The starting design is an 87-residue minibinder that lays its β-strands and loops against a bacterial YlxR domain-containing protein. All structures and binding outcomes here are computed predictions, with no assay behind them.

Target sequence: MSRKHVPIRFCVGCGKRSPKQELIRIRVDAKGSLVVGEQGEGRGAYLHNDPSCWEAFGARKGLVRSLRRSVERDVRQALVRKLAGTAKQD

Starting design: QLPPQGPDDPYLLVKSEQDGIRIINRLIRRVKAESYSFRIDGDVVYVSIKAPKIDEDEPFGEMMDLSIMQGDNGNWYIQYDKNVPLQ

Predicted complex (target, then binder):
Amino acid sequence: MSRKHVPIRFCVGCGKRSPKQELIRIRVDAKGSLVVGEQGEGRGAYLHNDPSCWEAFGARKGLVRSLRRSVERDVRQALVRKLAGTAKQD
Amino acid sequence: QLPPQGPDDPYLLVKSEQDGIRIINRLIRRVKAESYSFRIDGDVVYVSIKAPKIDEDEPFGEMMDLSIMQGDNGNWYIQYDKNVPLQ
């Protein structure tokens, strides 16, 4: 087993760091909405796949530094509802 | 060999571990870091940098996470989030 390095990223919900693969990447689409984003184009932010982190993020407003733009509470709440909806059956 | 590279996970080739540290110290000064830490975990130097808040609604300020590591080819690299203004 050679050297193993996994990028560490910071969760915008709780502020703790985790290996990148443990985090959901989110981005702002062309309409200004928050969506779960694949790796690739544009800036991303990271969020644990954990309802407490979704709620903490969704309760705030204003600037998200890693996205370099303000994201208002209603836009964040839409993301939280989307995430909660996909986890609903568990 | 490096871990798989994606557009969110750039690597900067550096001359040595010390060169990597020098480059990161320059970043720390440029962003006027409130705090920073260097932590060795195995063969990797993990670097965490906190730049000052700009907005009172932003609870964490700008957080930057980088690593200094040696690839299987023997070359030294800084791995960073593409959002970090390393260059």

The target presents a strongly basic face, which the binder meets with carboxylates: Asp8 pairs with target Arg25, Asp9 and Asp81 with Arg9, Asp65 with Arg17, and Glu62 with Arg65 and Arg68. Binder Phe60 lies on the target loop from Val12 to Gly15, and several strand residues surround target His5. Every substitution below is in the binder, and each variant is made from the parent, the best design so far.

## Variant 1: Met64Asn

Met64, in the binder's fourth strand, only grazes target Arg17. The model places Met64Asn below the parent, with no reliable pose. So faint a contact explains little, though asparagine is a poor strand former and may unsettle the binder's sheet.

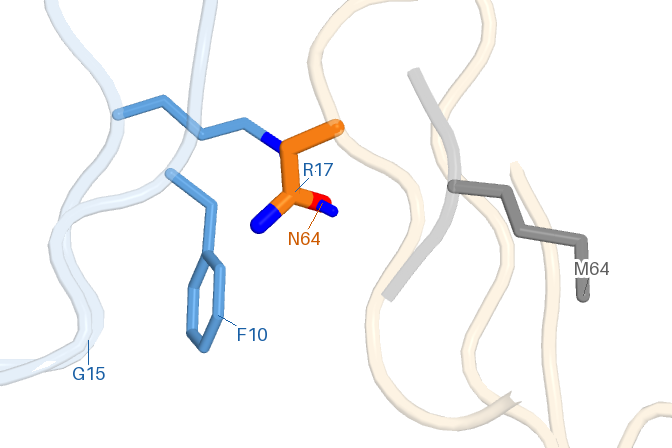
Met64Asn, overlaid on the parent's pose near target Phe10, Gly15 and Arg17, with the old side chain gray, the new one orange and target residues blue. The close-ups each come from a single predicted structure, whose polar contacts are dashed; the text goes by what most predictions agree on, which may be fewer bonds.

## Variant 2: Pro3Gln/Asn83Tyr

Both positions are in loops. Pro3 rests on target His5, while Asn83 hydrogen-bonds to target Arg43 and the backbone of Gly44 and Ser66. Following Pro3Gln/Asn83Tyr, the predicted complex is less stable and its geometry uncertain. Tyrosine would struggle to reproduce the bonds of a compact amide, although the loss of proline may also contribute.

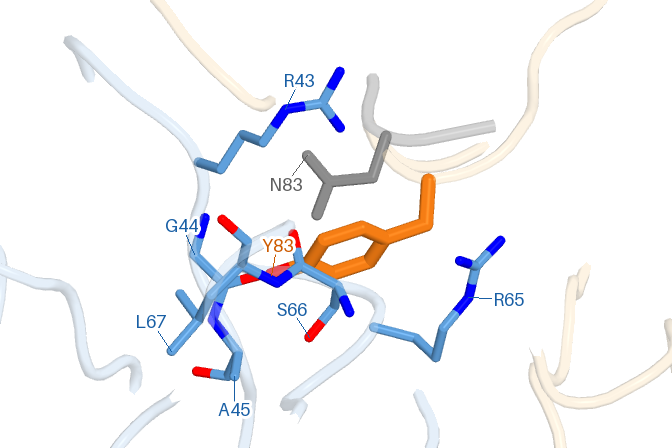
Asn83Tyr, overlaid on the parent's pose near target Arg43, Gly44 and Ser66.

## Variant 3: Asp65Gln

Asp65, in the fourth strand, lies against target Arg17 and forms a salt bridge with it. Predicted affinity after Asp65Gln is reduced, and no dependable pose emerges. Glutamine is longer and uncharged, so the likely cost is a well-placed ion pair.

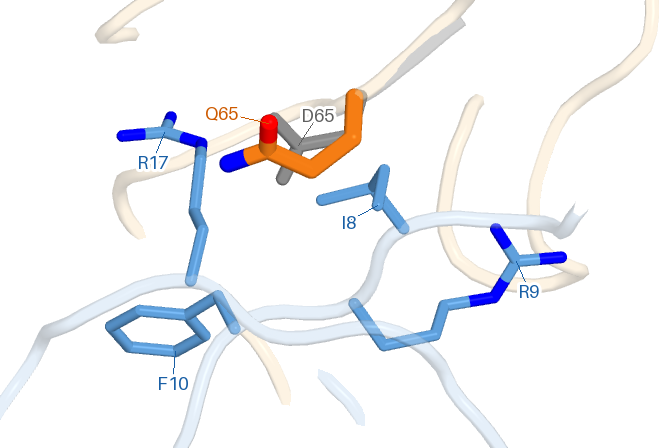
Asp65Gln, overlaid on the parent's pose near target Ile8, Phe10 and Arg17.

## Variant 4: Asp55Phe/Asp65Tyr/Gln70Asn

Loop residue Asp55 hydrogen-bonds to the backbone of target Leu63, Asp65 pairs with target Arg17, and Gln70 brushes target Arg3. With these substitutions, modelled binding appears diminished and the placement is unresolved. Trading two carboxylates for aromatic rings probably suits this basic surface poorly, but the effects cannot be separated.

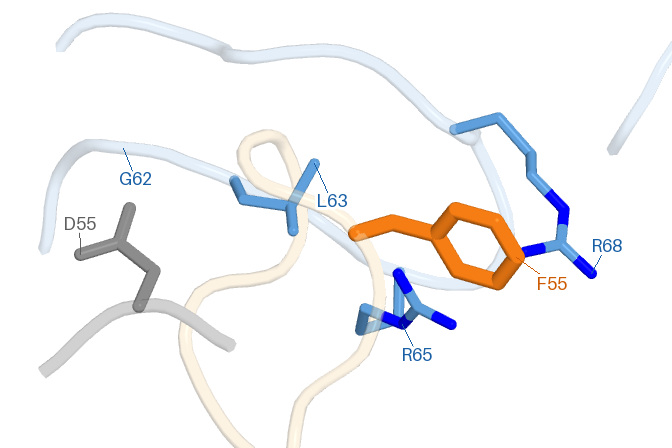
Asp55Phe, overlaid on the parent's pose near target Leu63, Arg65 and Arg68.

## Variant 5: Phe60Ser/Met63Leu/Pro85Tyr

Phe60 covers target Val12 through Gly15 and touches target Arg60. Met63 rests on target Phe10, and Pro85 has no lasting partner. The prediction ranks this variant below the parent, without a trustworthy pose. A glycine-rich loop exposes backbone on which a flat ring can lie, and serine plausibly leaves it bare. The other substitutions may share the cost.

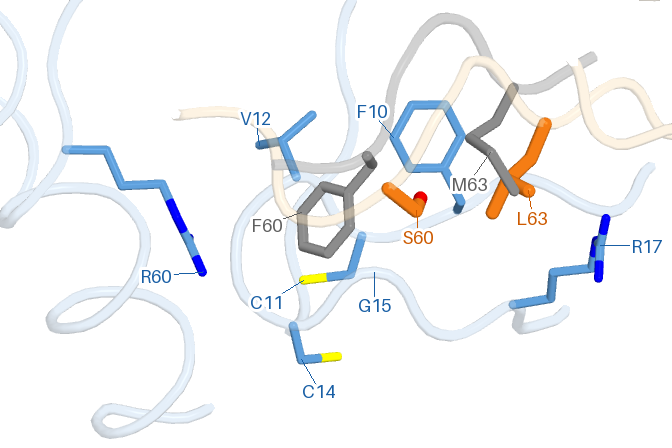
Phe60Ser and Met63Leu, with target Phe10, Val12, Gly15 and Arg60.

## Variant 6: Pro7Thr/Asp8Thr/Met69Ser

Binder Pro7 touches target Gly40, Asp8 pairs with target Arg25 and hydrogen-bonds to Arg9 and Gly40, and Met69 leans on target His5. After these substitutions, the computed complex is less stable and poorly defined. A rigid proline, a charge and a hydrophobic contact disappear together, and any of them could matter.

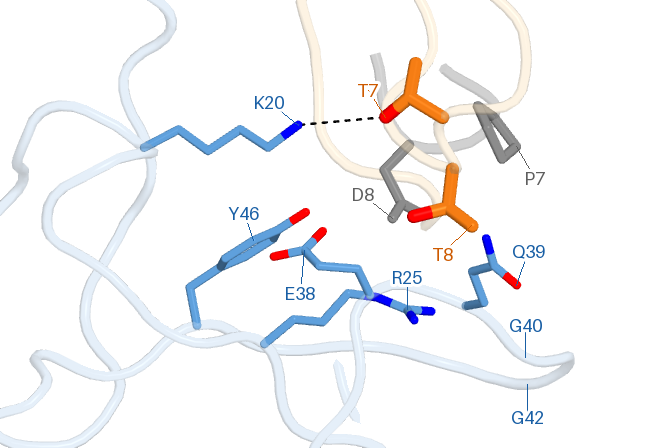
Asp8Thr and Pro7Thr, with target Arg25, Gln39 and Gly40.

## Variant 7: Asp9Pro/Asp65Glu

Asp9, in the first strand, forms salt bridges with target Arg9 and Lys20, as Asp65 does with Arg17. Expected affinity falls with Asp9Pro/Asp65Glu, and the model finds no convincing arrangement. Proline removes both a charge and a backbone NH, while glutamate keeps its charge but extends it. Either could disturb the pairing.

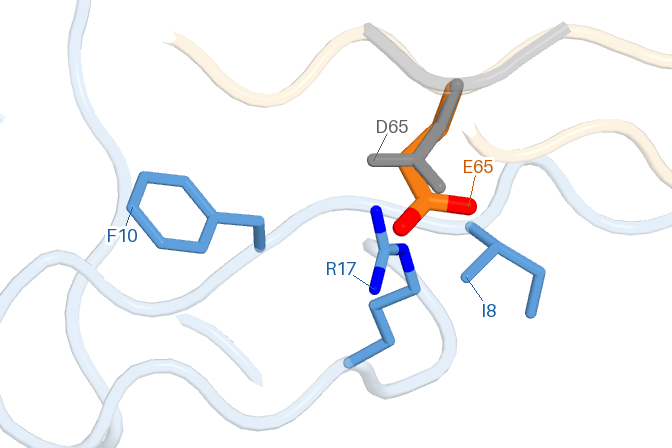
Asp65Glu, overlaid on the parent's pose near target Ile8, Phe10 and Arg17.

## Variant 8: Ile54Leu/Glu62Asp/Gln79Tyr

Ile54, in a loop, touches target Arg65, and Glu62 pairs with target Arg65 and Arg68. Gln79, in the fifth strand, lies against target His5 and Pro7. In the presence of these substitutions, predicted binding appears enhanced, and the variant becomes the parent.

Leu54 reaches target Leu63 as well as Arg65, Asp62 keeps the bridge to Arg65 alone, and Tyr79 sits against His5. Some contacts with target Arg9, Gly40 and Gly42 lapse elsewhere. Better nonpolar packing may outweigh those losses, but no single substitution can be credited.

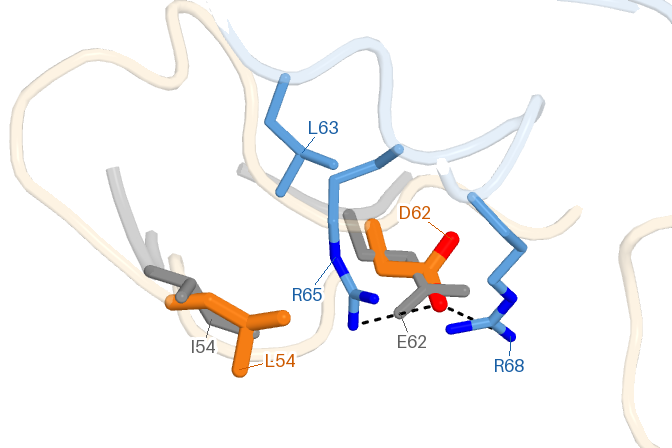
Glu62Asp and Ile54Leu, with target Leu63, Arg65 and Arg68.

## Variant 9: Val44Ile/Asp62His/Ser67Ile

Val44 touches target His5, Ser67 hydrogen-bonds to it, and Asp62 pairs with target Arg65. The model puts this variant far below the parent and cannot place it reliably. Added bulk may crowd His5 just as its hydroxyl partner is removed, and His62 offers Arg65 no negative charge.

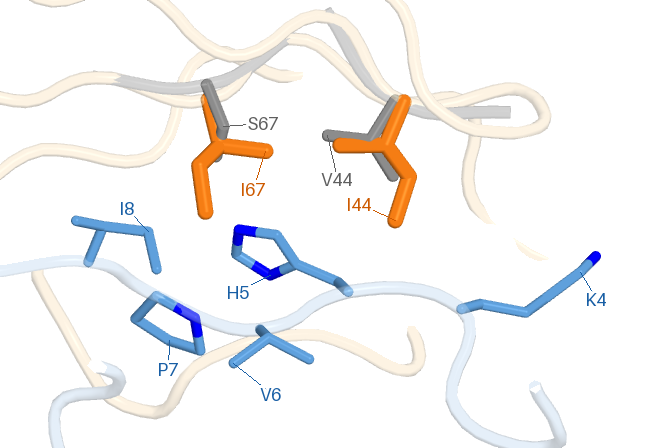
Ser67Ile and Val44Ile, overlaid on the parent's pose near target Lys4, His5 and Val6.

## Variant 10: Asp9Ser

In the current parent, Asp9 forms a salt bridge with target Lys20. Following Asp9Ser, the predicted complex is much less stable, with no settled pose. Serine is small and polar but neutral, so this lone substitution points to the carboxylate as the important feature, in keeping with the proline variant.

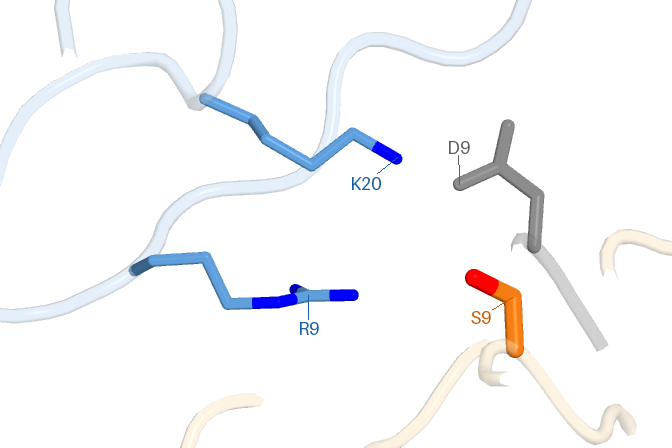
Asp9Ser, with target Arg9 and Lys20.

## Variant 11: Ser48Leu/Asp65Trp

Ser48, in the third strand, hydrogen-bonds to target Arg17, while Asp65 pairs with that arginine and touches target Ile8. Computed affinity after Ser48Leu/Asp65Trp is sharply reduced, and the pose is indeterminate. Large hydrophobic groups replace both polar partners, probably leaving the guanidinium crowded and its charge unmatched.

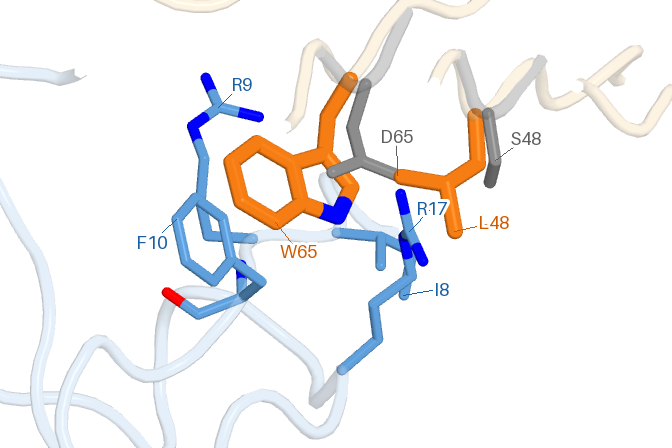
Asp65Trp and Ser48Leu, overlaid on the parent's pose near target Ile8, Phe10 and Arg17.

## Variant 12: Met69Leu/Lys82Arg

Met69 lies against target His5, and loop residue Lys82 just skims target Gly42 and Arg43. With Met69Leu/Lys82Arg, modelled binding appears stronger, and both substitutions pass into the parent.

Leu69 preserves the His5 contact. Arg82 settles against Gly42 and makes a backbone hydrogen bond with Arg43, and binder Asp8 regains its backbone bond to target Arg9. Arginine's broad, flat end may fit the glycine-rich loop better than lysine does, though leucine could also contribute.

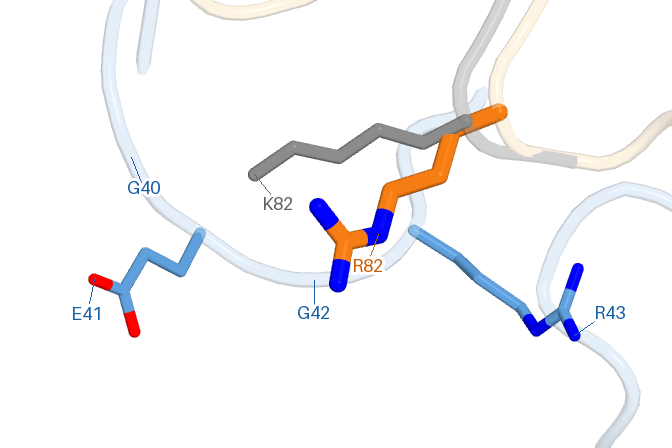
Lys82Arg, with target Glu41, Gly42 and Arg43.

## Variant 13: Asp8Glu/Asp81Phe

Asp8 pairs with target Arg25 and bonds through its backbone to target Arg9, with which Asp81 forms a salt bridge. The prediction sets Asp8Glu/Asp81Phe far below the parent and yields no credible pose. Phenylalanine deprives Arg9 of a countercharge, and glutamate may overreach at Arg25. Their separate costs are unknown.

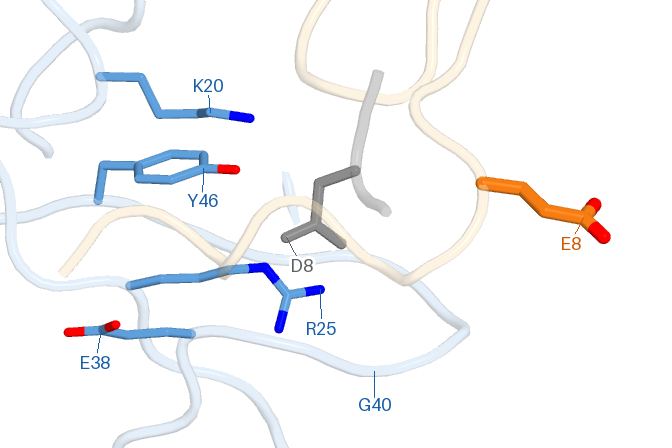
Asp8Glu, overlaid on the parent's pose near target Lys20, Arg25 and Tyr46.

## Variant 14: Asp8Val/Phe60Asp

Asp8 engages target Arg25 and Arg9, while Phe60 spans target Phe10, the Val12 to Gly15 loop and Arg60. After Asp8Val/Phe60Asp, the modelled complex is far less stable and its arrangement unclear. Net charge is unchanged, but the carboxylate moves from an arginine partner to a largely nonpolar patch, which suggests that the placement of charge matters.

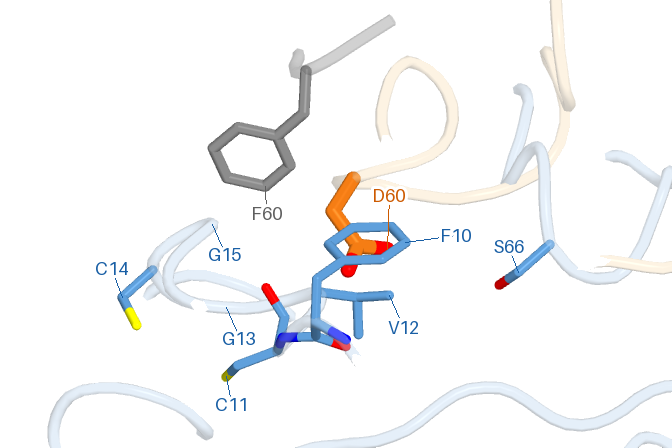
Phe60Asp, overlaid on the parent's pose near target Phe10, Val12 and Gly15.

## Variant 15: Glu58Tyr/Phe60His/Asp65Ile

Loop residue Glu58 pairs with target Arg65, Phe60 covers the loop around target Gly13, and Asp65 pairs with target Arg17. Predicted affinity drops steeply with this set, leaving no well-defined pose. The variant gives up ion pairs at separate sites and puts a smaller, more polar ring at position 60, all plausible liabilities.

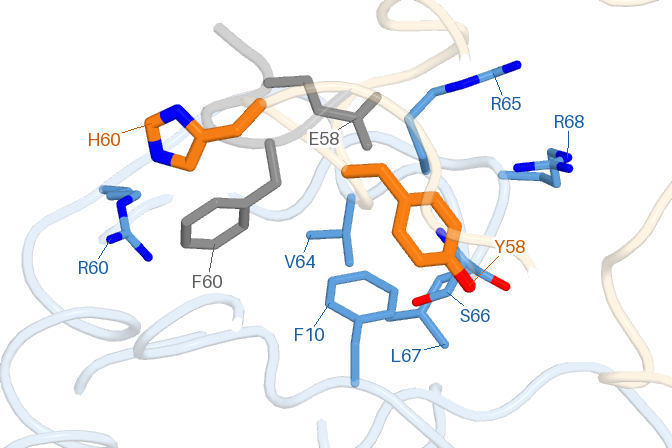
Phe60His and Glu58Tyr, overlaid on the parent's pose near target Phe10, Arg60 and Arg65.

## Variant 16: Arg82Ser

Arg82 rests on target Gly42 and hydrogen-bonds through its backbone to target Arg43. In the presence of Arg82Ser, computed binding appears diminished.

Ser82 keeps the backbone bond and touches Arg43, but no longer covers Gly42. More distant contacts also go, including the salt bridge from binder Glu58 to target Arg65. The arginine side chain may therefore help to seat the binder as a whole.

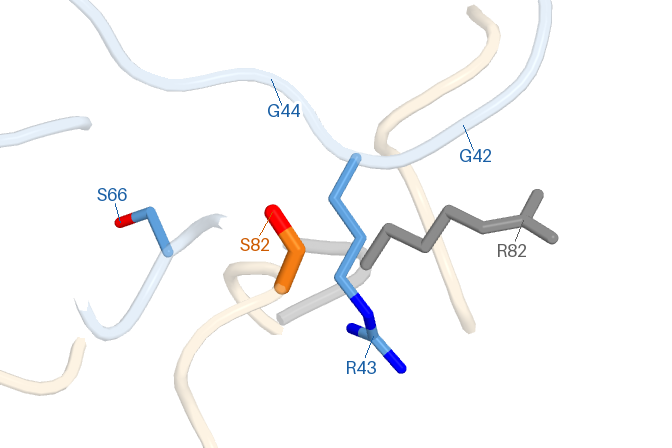
Arg82Ser, with target Gly42, Arg43 and Gly44.

## Variant 17: Asp62Glu/Arg82Lys

In this parent, Asp62 pairs with target Arg65 and Arg68, and Arg82 contacts target Gly42 and Arg43. Both substitutions restore starting residues, and the model ranks the result far below the parent.

Glu62 retains only the Arg65 bridge. Lys82 loses the loop contacts and sits near target Arg25, where like charges should repel. With both charges conserved, shape and reach are the likely issue, though either position could be responsible.

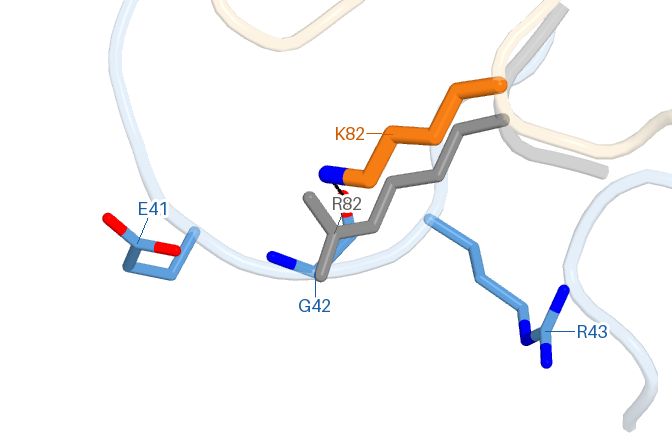
Arg82Lys, with target Glu41, Gly42 and Arg43.

## Variant 18: Pro10Arg

Pro10, in the binder's first strand, has no persistent contact with the target. Following Pro10Arg, the predicted complex is more stable, and this variant becomes the parent.

Binder Arg10 has no steady partner either. However, binder Pro7 now meets target Arg25, and Tyr79 touches target Pro7 and hydrogen-bonds to Arg9, while Asp8 loses its backbone bond to Arg9 and its packing against Arg25. The benefit seems indirect: removing proline may let the strand and preceding loop settle differently.

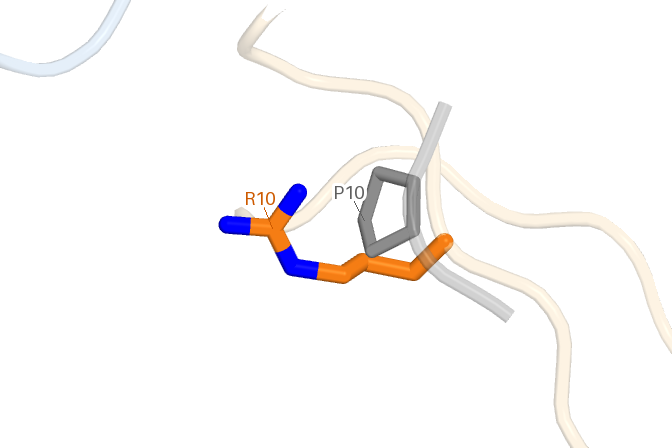
Pro10Arg, with no target residue near enough to be drawn.

## Variant 19: Pro7Tyr/Pro52Tyr/Phe60Leu

Binder Pro7 lies against target Arg25, Pro52 only skirts target Arg65, and Phe60 covers target Val12 through Gly15 and Arg60. Expected affinity after these substitutions is greatly reduced.

Tyr7 contacts target Gln39 through Glu41 instead, and Tyr52 finds no stable partner. Leu60 keeps Val12, Gly15 and Arg60 but misses Gly13 and Cys14. Target Arg65 also loses its packing with binder Leu54 and its bridges to Glu58 and Asp62. Reduced coverage and reshaped loops probably combine here.

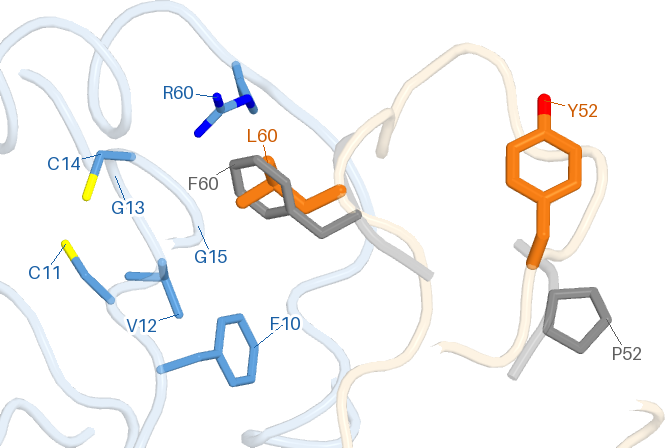
Phe60Leu and Pro52Tyr, with target Val12, Gly13, Cys14, Gly15 and Arg60.

## The final design

The best design is variant 18, which carries Pro10Arg/Ile54Leu/Glu62Asp/Met69Leu/Gln79Tyr/Lys82Arg. It is predicted to bind far better than the starting design, and its interface is modelled with confidence.

Final design: QLPPQGPDDRYLLVKSEQDGIRIINRLIRRVKAESYSFRIDGDVVYVSIKAPKLDEDEPFGDMMDLSILQGDNGNWYIYYDRNVPLQ

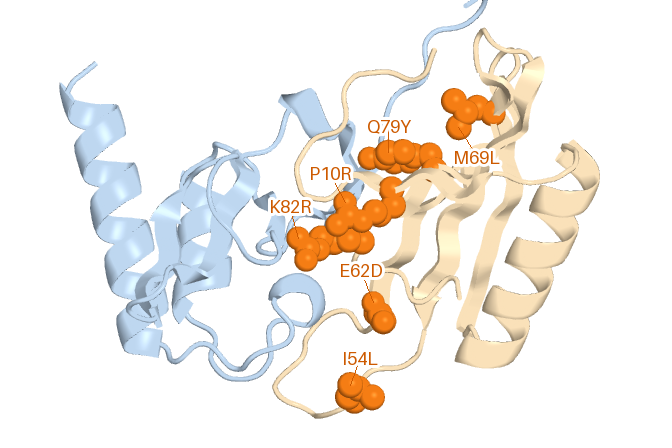
The whole final complex, with the target pale blue, the binder pale orange and the side chains that differ from the start as orange spheres.

## What the target asks of a binder

The predictions favor carboxylates placed against the target's basic side chains: binder Asp8 at Arg25, Asp9 at Arg9 and Lys20, Asp81 at Arg9, Asp65 at Arg17, and Glu58 and Asp62 at Arg65. The evidence is most direct for Asp9 and Asp65, where a neutral replacement alone lowers predicted binding.

Between these ion pairs, the favored designs keep phenylalanine at position 60 on the target's Val12 to Gly15 loop, Met63 on target Phe10 and Leu54 against target Arg65. They enclose target His5 with Val44, Tyr46, Leu69 and Tyr79, and supply small hydrogen-bonding groups at Ser67 and Asn83. Changes at these positions come only in combinations, so individual preferences are less certain. Arginine is favored over serine at position 82, beside the target's Gly42 loop, and over proline at position 10, away from direct contact.

The predictions argue against neutralizing the paired acids, crowding target Arg17 or His5 with bulky groups, and shrinking Phe60 or making it polar. They also counsel care with conservative swaps and with strand residues such as Met64, which can matter while making almost no contact with the target.